The binder covers a patch of single-stranded DNA-binding protein, here from the Cyanobacteriota/Melainabacteria group, where an exposed strand with its flanking loops lies beside a short stretch of helix. The protein is best known for coating and protecting single-stranded DNA. The patch mixes characters: the strand offers greasy side chains and one positive charge, while the helix is lined with negative charge. A binder therefore has to pair with the strand, cover its nonpolar side chains and answer the charges.

Target sequence: MANLNKIILVGNLTADPEMRFTVDGSAVTKYRLAVQRPPKSDGGESGVDFIPIVTFGRLAEISGEYLKKGKTVLVEGRIQVRSYTTTEGQSKWATEVIANVMRMLDKKGMEETPSGSEKATEAAGAGSAVDLDSEDALYDDIPF

Starting binder sequence: DRDERILREIRRLAEEYGMIVKRLGYDEKDGAWVLEVIYSSPKMSPKLVVEANSPELMYKNFLRFVAIVERVEAAQ

A model of the two together, with the target as the first chain:
Amino acid sequence: MANLNKIILVGNLTADPEMRFTVDGSAVTKYRLAVQRPPKSDGGESGVDFIPIVTFGRLAEISGEYLKKGKTVLVEGRIQVRSYTTTEGQSKWATEVIANVMRMLDKKGMEETPSGSEKATEAAGAGSAVDLDSEDALYDDIPF
Amino acid sequence: DRDERILREIRRLAEEYGMIVKRLGYDEKDGAWVLEVIYSSPKMSPKLVVEANSPELMYKNFLRFVAIVERVEAAQ
């Protein structure tokens, strides 16, 4: 029985990522992306969404090594919603994106070079190798 | 003892790299050894959390983080 849960985001890291190694030695890297909402028709101010991103395994190690505050990234993954109870007894909901593809979109040093077309293809080639272990093995057994 | 030697080595290595150790030891509530470290330099400012069933595994995983820091700091 199949359903669809897919999300694709482009945004900027709000801070350097948090790296974690779990009891089984698996790597997890967490960060938040600032994703701007569509501009208003009159060109006025638009809001920003801050989306929590979680990555696992090899992608987590790569993300922890290469990502830092301000980096522009494309992520693909799925939305996970979980509930938890605070120490004060309140029920809370946490929404996270479990990413299995990450592509850095920043160009080294050049702004006038369109970074989304030619160089993104090069990054996509590198990023495809990290899809393999971020979805199944780690998320089903997340210890944090 | 051996556990204490490992903890001292973690603190020594963290100091060598200018890392701030926020937590290090056995957490009775979680039943695991925990290490929490903050590192900051012009090239990176990551935060590390390690949870492990033994001090040896905690140290091994800390070394994986140290290796990442070394690679980033050495890169041009």

The starting design, a minibinder, meets this patch with two elements. Its third strand runs along target residues Pro17 to Val23 and pairs with them backbone to backbone, through binder residues Lys47, Val49 and Glu51. Glu51 also forms a salt bridge with target Arg20. Its second helix brings Asn61, Arg64, Phe65, Ile68, Arg71 and Val72 to the target's Met19, Phe21, Glu61 and Glu65. Both chains have residues numbered 64 and 65, so the text always says which chain is meant.

Structures and binding changes alike are computed, and no measurement has confirmed them. The starting design is the first parent; a replacement that improves on the parent is kept, and the variant carrying it becomes the next parent.

The first trial puts isoleucine in place of Ala32, on the binder's second strand, and this variant is predicted to outperform the parent. It is carried forward. Ala32 has no lasting contact with the target, whereas Ile32 packs against target Val23. Elsewhere, the backbone hydrogen bond from binder Ser45 to target Asp16 and the packing of binder Lys47 on target Glu18 are lost. The likely reason for the gain is that a larger nonpolar side chain can cover a nonpolar neighbor that alanine is too small to reach.

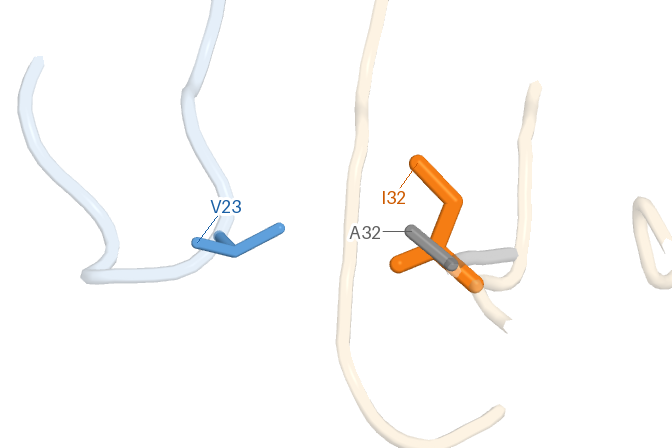
Isoleucine in place of binder Ala32, with the old side chain in gray, the new one in orange and target Val23 in blue. Each close-up shows one of several predicted models, with close polar atoms joined by dashes; the description keeps to bonds found in a majority of the models.

The next trial tests histidine in place of Ser40, also on the second strand, and scoring against the target places it level with the parent, so no change in binding is predicted. The parent stays as it is. Neither serine nor histidine holds a contact with the target here. Binder Pro46 gains packing on target Met19 while Ile68 loses its own, a small exchange around the same residue. A side chain that does not touch the target probably has little direct influence on binding.

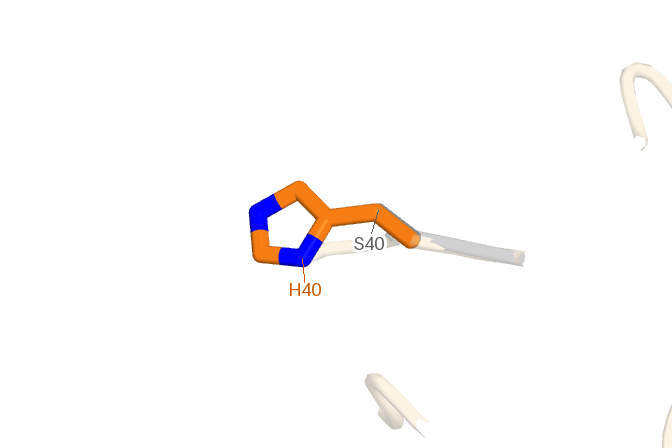
Histidine in place of binder Ser40, with the old binder laid onto the new pose and no target residue close enough to be drawn.

Against the parent, aspartate in place of Arg71, on the second helix, is predicted to leave the binder a poorer binder. It is not kept. Arg71 forms a salt bridge with target Glu65; Asp71 instead sets a negative charge near that same negative residue. The replacement thus turns an attraction into a probable repulsion, which is reason enough for the predicted loss.

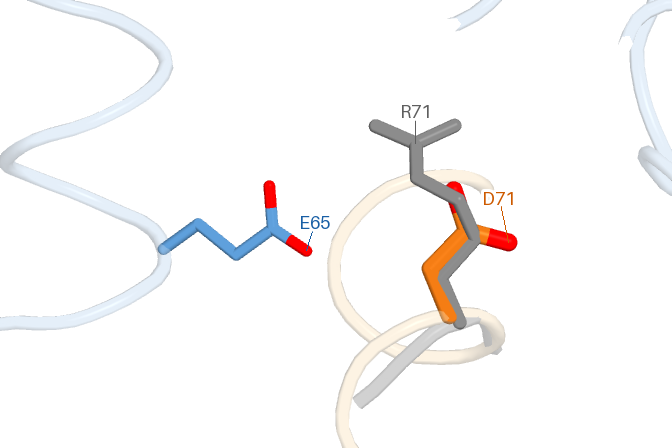
Aspartate in place of binder Arg71, with the old binder laid onto the new pose and target Glu65 drawn.

Valine in place of Arg64, on the second helix, comes next, and the summary is a large predicted setback. The parent is unchanged. Arg64 does several jobs at once: it packs on target Phe21, its side chain hydrogen-bonds to the backbone of target Gly25, and it forms a salt bridge with target Glu61. Val64 keeps only the packing on Phe21. The binder also settles differently, with Arg5, Ile6 and Glu9 now touching Pro143 and Phe144 near the target's far end, and the salt bridge between binder Glu51 and target Arg20 is gone. An uncharged side chain cannot answer Glu61, and that probably accounts for part of the loss.

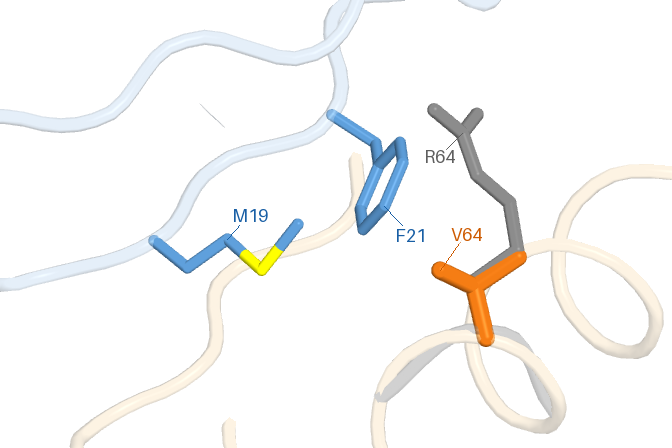
Valine in place of binder Arg64, with the old binder laid onto the new pose and target Met19 and Phe21 drawn.

With methionine in place of Lys47, on the third strand, the binder appears to match the parent in predicted binding. The replacement is not carried forward. Both residues hold the backbone hydrogen bonds with target Pro17 and Met19, and Met47 also packs on target Glu18. Ser45 gains a hydrogen bond to target Asp16, while Ile68 loses its packing on Met19. The backbone pairing survives the change of side chain, which probably explains why losing the lysine charge costs so little.

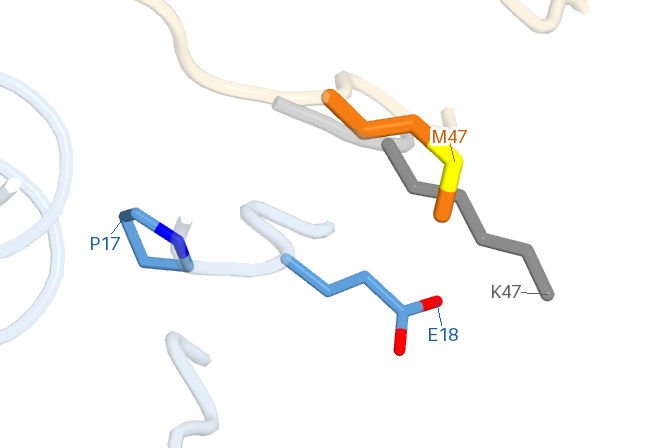
Methionine in place of binder Lys47, with target Pro17 and Glu18 drawn.

The following trial makes two replacements together on the second helix, glycine in place of Leu57 and methionine in place of Ile68, and the double variant is predicted to outperform the parent. Both are carried forward. Position 57 has no lasting contact with the target before or after. Ile68 packs on target Met19 and Glu65; Met68 keeps both and adds Glu61. Binder Glu51 gains packing on target Arg20 and Thr22, whereas Val50 loses its hold on Phe21 and Arg71 comes close to target Arg58, a like charge. The longer methionine reaches more of the target, but the trial cannot say which replacement brings the gain.

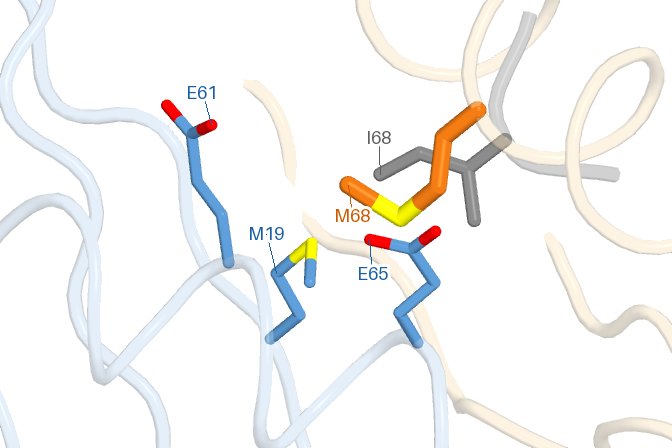
Methionine in place of binder Ile68, with target Met19, Glu61 and Glu65 drawn.

Histidine in place of Phe65, on the second helix, is the next trial, and scoring against the target places it far below the parent, a large predicted loss. It is set aside. In this parent Phe65 makes only light contact with target Phe21; His65 forms a hydrogen bond to target Glu65. Binder Ile32, Val50 and Val72 pick up packing on target Val23, Phe21 and Tyr66. Against that, Lys47 loses its backbone pairing with target Pro17 and Met19, and Pro42 loses its backbone hydrogen bond to target Lys68. Histidine is more polar than phenylalanine, so it may suit this greasy part of the interface less well, and one new hydrogen bond does not make up for the difference.

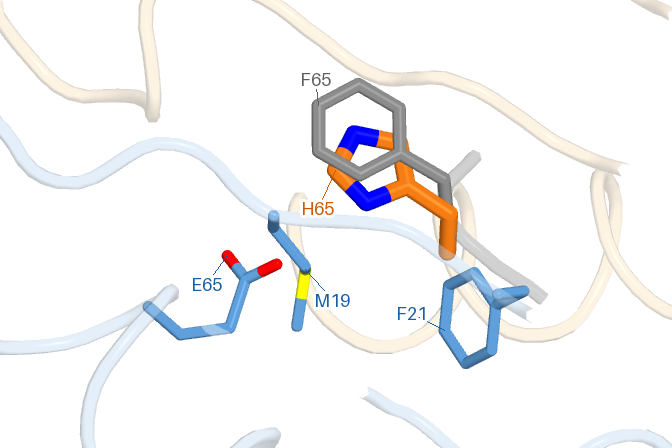
Histidine in place of binder Phe65, with target Met19, Phe21 and Glu65 drawn.

Against the parent, aspartate in place of Arg64 is predicted to leave the binder a much poorer binder. The parent stands. Asp64 holds no lasting contact with the target, so the packing on Phe21, the hydrogen bond to the backbone of Gly25 and the salt bridge with Glu61 all disappear. Binder Arg71 also moves away from target Arg58, which should be a relief, yet it does not rescue the variant. The reversed charge is the likely problem, since target Glu61 is itself negative.

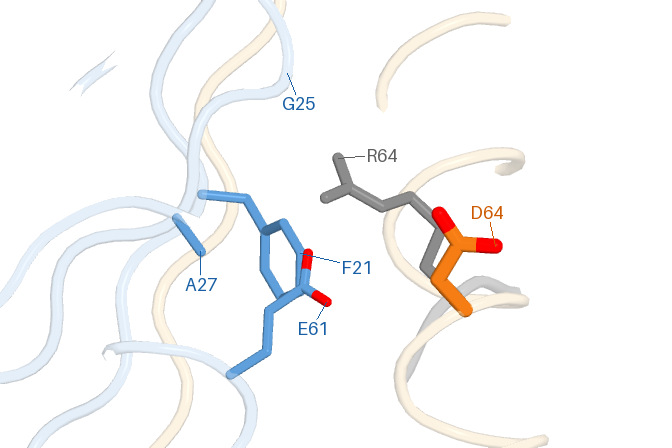
Aspartate in place of binder Arg64, with target Phe21, Gly25, Ala27 and Glu61 drawn.

Arginine in place of Lys47 returns to the third strand, and the summary is a predicted neutral change. The parent is kept. Arg47 makes the same backbone hydrogen bonds with target Pro17 and Met19 as lysine does, and no other contact changes. The two side chains carry the same positive charge, so a level result is unsurprising.

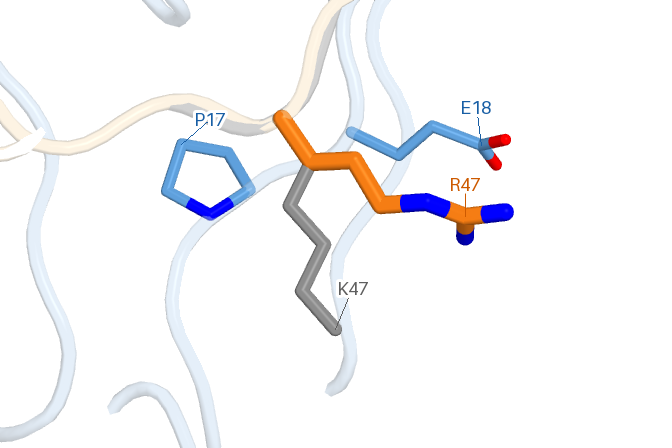
Arginine in place of binder Lys47, with target Pro17 and Glu18 drawn.

With tryptophan in place of Ala52, near the end of the third strand, the binder appears to underperform the parent by a wide predicted margin. The replacement is dropped. Ala52 only grazes target Val23, while Trp52 packs on Phe21, Thr22 and Val23. That local gain comes with a shift of the whole binder: Pro42 loses its backbone hydrogen bond to target Lys68, Lys47 its backbone pairing with Pro17, and Leu48 its packing on Met19, although Ser45 regains a backbone hydrogen bond to Asp16. The bulk of tryptophan probably buys its own contacts at the expense of the strand's.

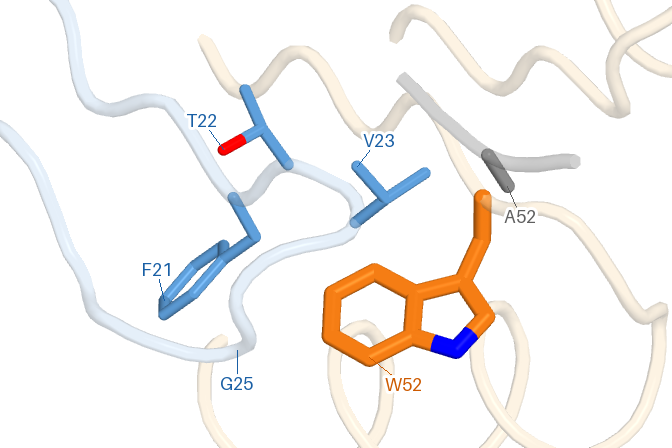
Tryptophan in place of binder Ala52, with target Phe21, Thr22, Val23 and Gly25 drawn.

Another paired trial puts asparagine in place of Glu51, on the third strand, and lysine in place of Arg64, on the second helix; this variant is predicted to fall far short of the parent. Neither replacement is kept. Asn51 retains backbone pairing with target Phe21 and Val23 but loses the salt bridge and packing on Arg20, along with the packing on Thr22. Lys64 still packs on Phe21 and hydrogen-bonds to the backbone of Gly25, yet its salt bridge with Glu61 is gone. Val50 and Asn53 gain packing on Phe21 and Val23, while Lys47, Leu48 and Met68 each lose a contact, with Pro17, Met19 and Glu61 respectively. Two charge pairs vanish together, a plausible cause, but the loss cannot be divided between the two positions.

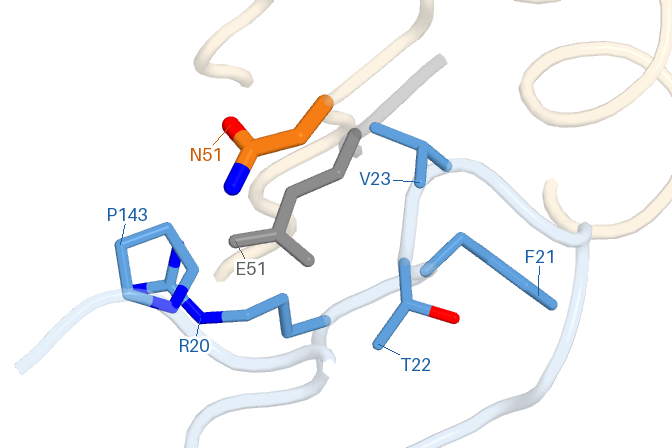
Asparagine in place of binder Glu51, with target Arg20, Phe21, Thr22, Val23 and Pro143 drawn.

Isoleucine in place of Met68 restores the original residue on the second helix while Gly57 stays, and scoring against the target places it level with the parent, with no predicted change. Met68 remains in the parent. Ile68 packs on target Glu61 and Glu65 but not on Met19, which binder Phe65 now covers instead. Both side chains are nonpolar and of similar size, so they are probably interchangeable here. The result also bears on the earlier pair: most of that gain seems to go with Gly57, although the contacts do not show how.

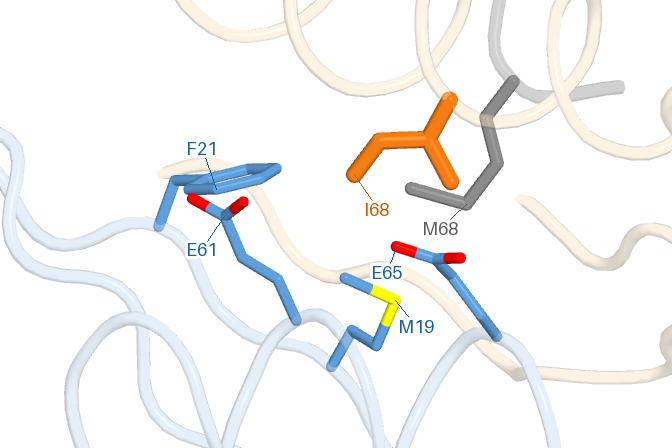
Isoleucine in place of binder Met68, with target Met19, Phe21, Glu61 and Glu65 drawn.

Against the parent, histidine in place of Met68 is predicted to leave the binder a far poorer binder. It is not adopted. His68 still packs on target Met19 and Glu65 but loses Glu61. Pro42 gives up its backbone hydrogen bond to Lys68, Glu51 its packing on Arg20, and Arg71 no longer sits near Arg58. Since isoleucine is tolerated and histidine is not, the position probably needs a nonpolar side chain.

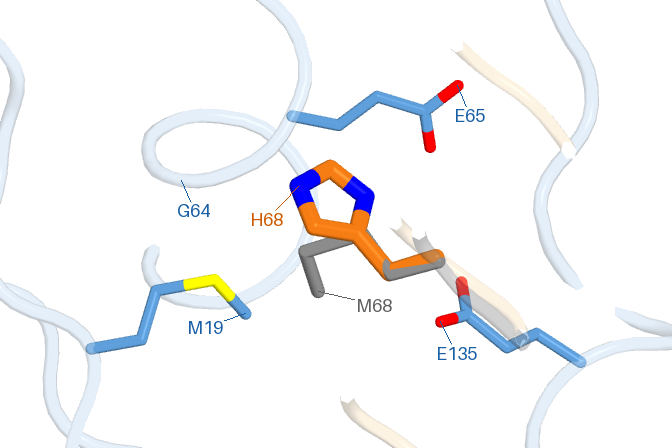
Histidine in place of binder Met68, with the old binder laid onto the new pose and target Met19, Gly64, Glu65 and Glu135 drawn.

Tryptophan in place of Val49, in the middle of the third strand, is next, and the summary is a predicted setback. The parent holds. Trp49 keeps the backbone hydrogen bonds with target Met19 and Phe21 and the packing on Arg20; the only recorded loss is Glu51's packing on Arg20. These contacts do not fully explain the result, though the much greater size of tryptophan may be hard to accommodate.

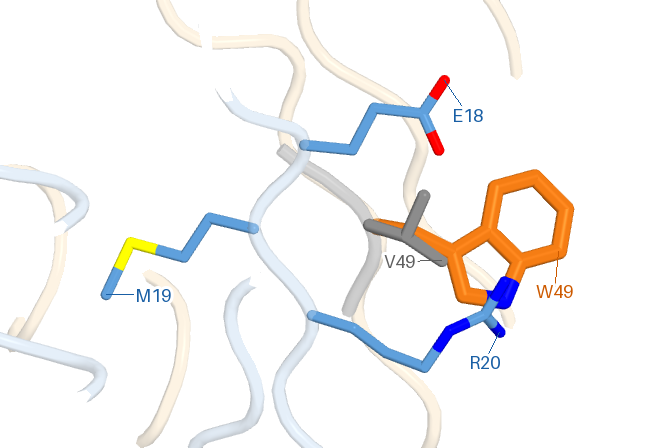
Tryptophan in place of binder Val49, with target Glu18, Met19 and Arg20 drawn.

With asparagine in place of Val49, the binder appears to underperform the parent in predicted binding. It too is left out. Asn49 again keeps the backbone pairing with Met19 and Phe21 and the packing on Arg20, while Met68 loses its contact with Glu61 and Arg71 moves away from Arg58. The contacts at position 49 itself offer no explanation. Asparagine is close to valine in size but polar, so a modest nonpolar side chain may be what suits this place.

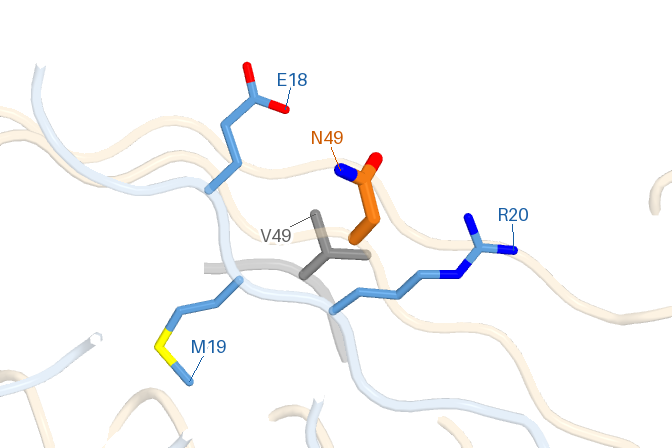
Asparagine in place of binder Val49, with target Glu18, Met19 and Arg20 drawn.

The variant with glutamine in place of Asn53, in the loop after the third strand, is predicted to parallel the parent. The parent does not change. Both residues only graze target Val23, and the one recorded difference is Glu51's lost packing on Arg20. Glutamine has the same polar group on a slightly longer side chain, so little change is expected at the edge of the interface.

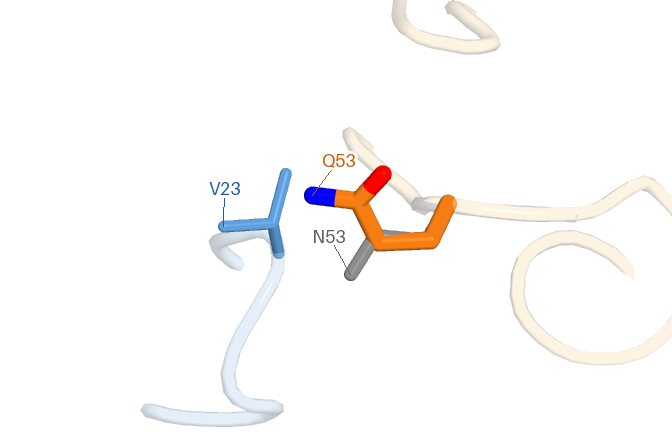
Glutamine in place of binder Asn53, with the old binder laid onto the new pose and target Val23 drawn.

Valine in place of Pro46, on the third strand, is the next trial, and scoring against the target places it above the parent, a predicted improvement. It is carried forward. Pro46 makes only light contact with target Pro17 and Gly64; Val46 packs firmly on both, and binder Phe65 gains packing on target Met19. Better nonpolar coverage of this corner is the likely reason.

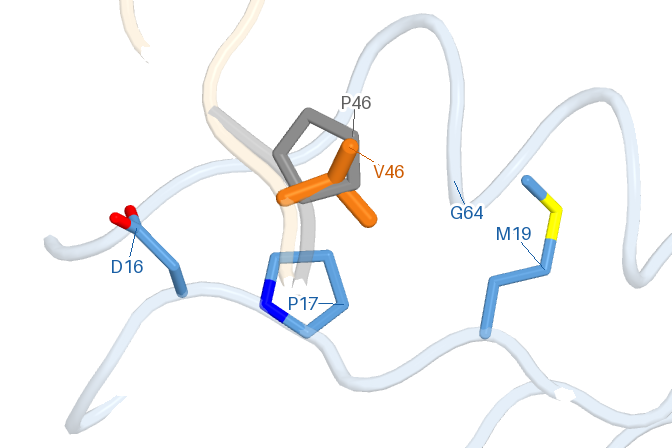
Valine in place of binder Pro46, with the old binder laid onto the new pose and target Asp16, Pro17, Met19 and Gly64 drawn.

That variant is the overall best. It carries Ile32, Val46, Gly57 and Met68, and is predicted to bind far better than the starting design.

Final binder sequence: DRDERILREIRRLAEEYGMIVKRLGYDEKDGIWVLEVIYSSPKMSVKLVVEANSPEGMYKNFLRFVAMVERVEAAQ

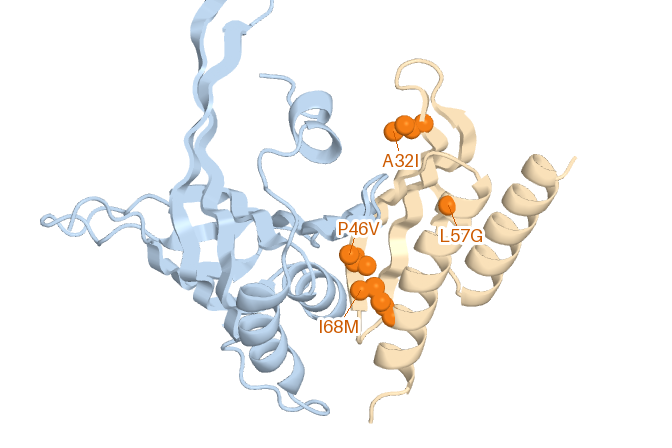
The whole final complex, with the target in pale blue, the binder in pale orange and the side chains that differ from the start as orange spheres.

What this target wants, as far as the predictions go, is a strand that pairs with residues Pro17 to Phe21 and a helix that brings positive charge to Glu61 and Glu65. Arginine at binder position 64 is the clearest requirement: valine and aspartate each cost a great deal, and lysine fails too, though only alongside a change at Glu51. All of them lose the salt bridge with Glu61. Position 71 also favors a positive charge facing Glu65, on the evidence of one reversal. Glu51 matches target Arg20 well, but its own importance remains untested in isolation.

Between the charges, the predictions favor nonpolar side chains. Position 68 accepts methionine or isoleucine but not histidine, and position 65 prefers phenylalanine to histidine. Position 49 favors valine over both a bulky and a polar alternative, and position 46 favors valine over proline. At position 52 a small residue looks safer than tryptophan, whose added contacts come with a disturbed strand. Position 47 works mainly through its backbone and tolerates lysine, methionine or arginine, while positions 40 and 53 appear permissive.

Two gains call for more caution. Isoleucine at position 32 helps, but its packing on Val23 is not among the contacts of the final design. Glycine at position 57 seems to help without touching the target at all. The predictions favor keeping both, with their mechanism left open. Above all, they advise against placing negative charge near Glu61 or Glu65, and against judging a replacement by its new contacts alone when the strand pairing may be lost in exchange.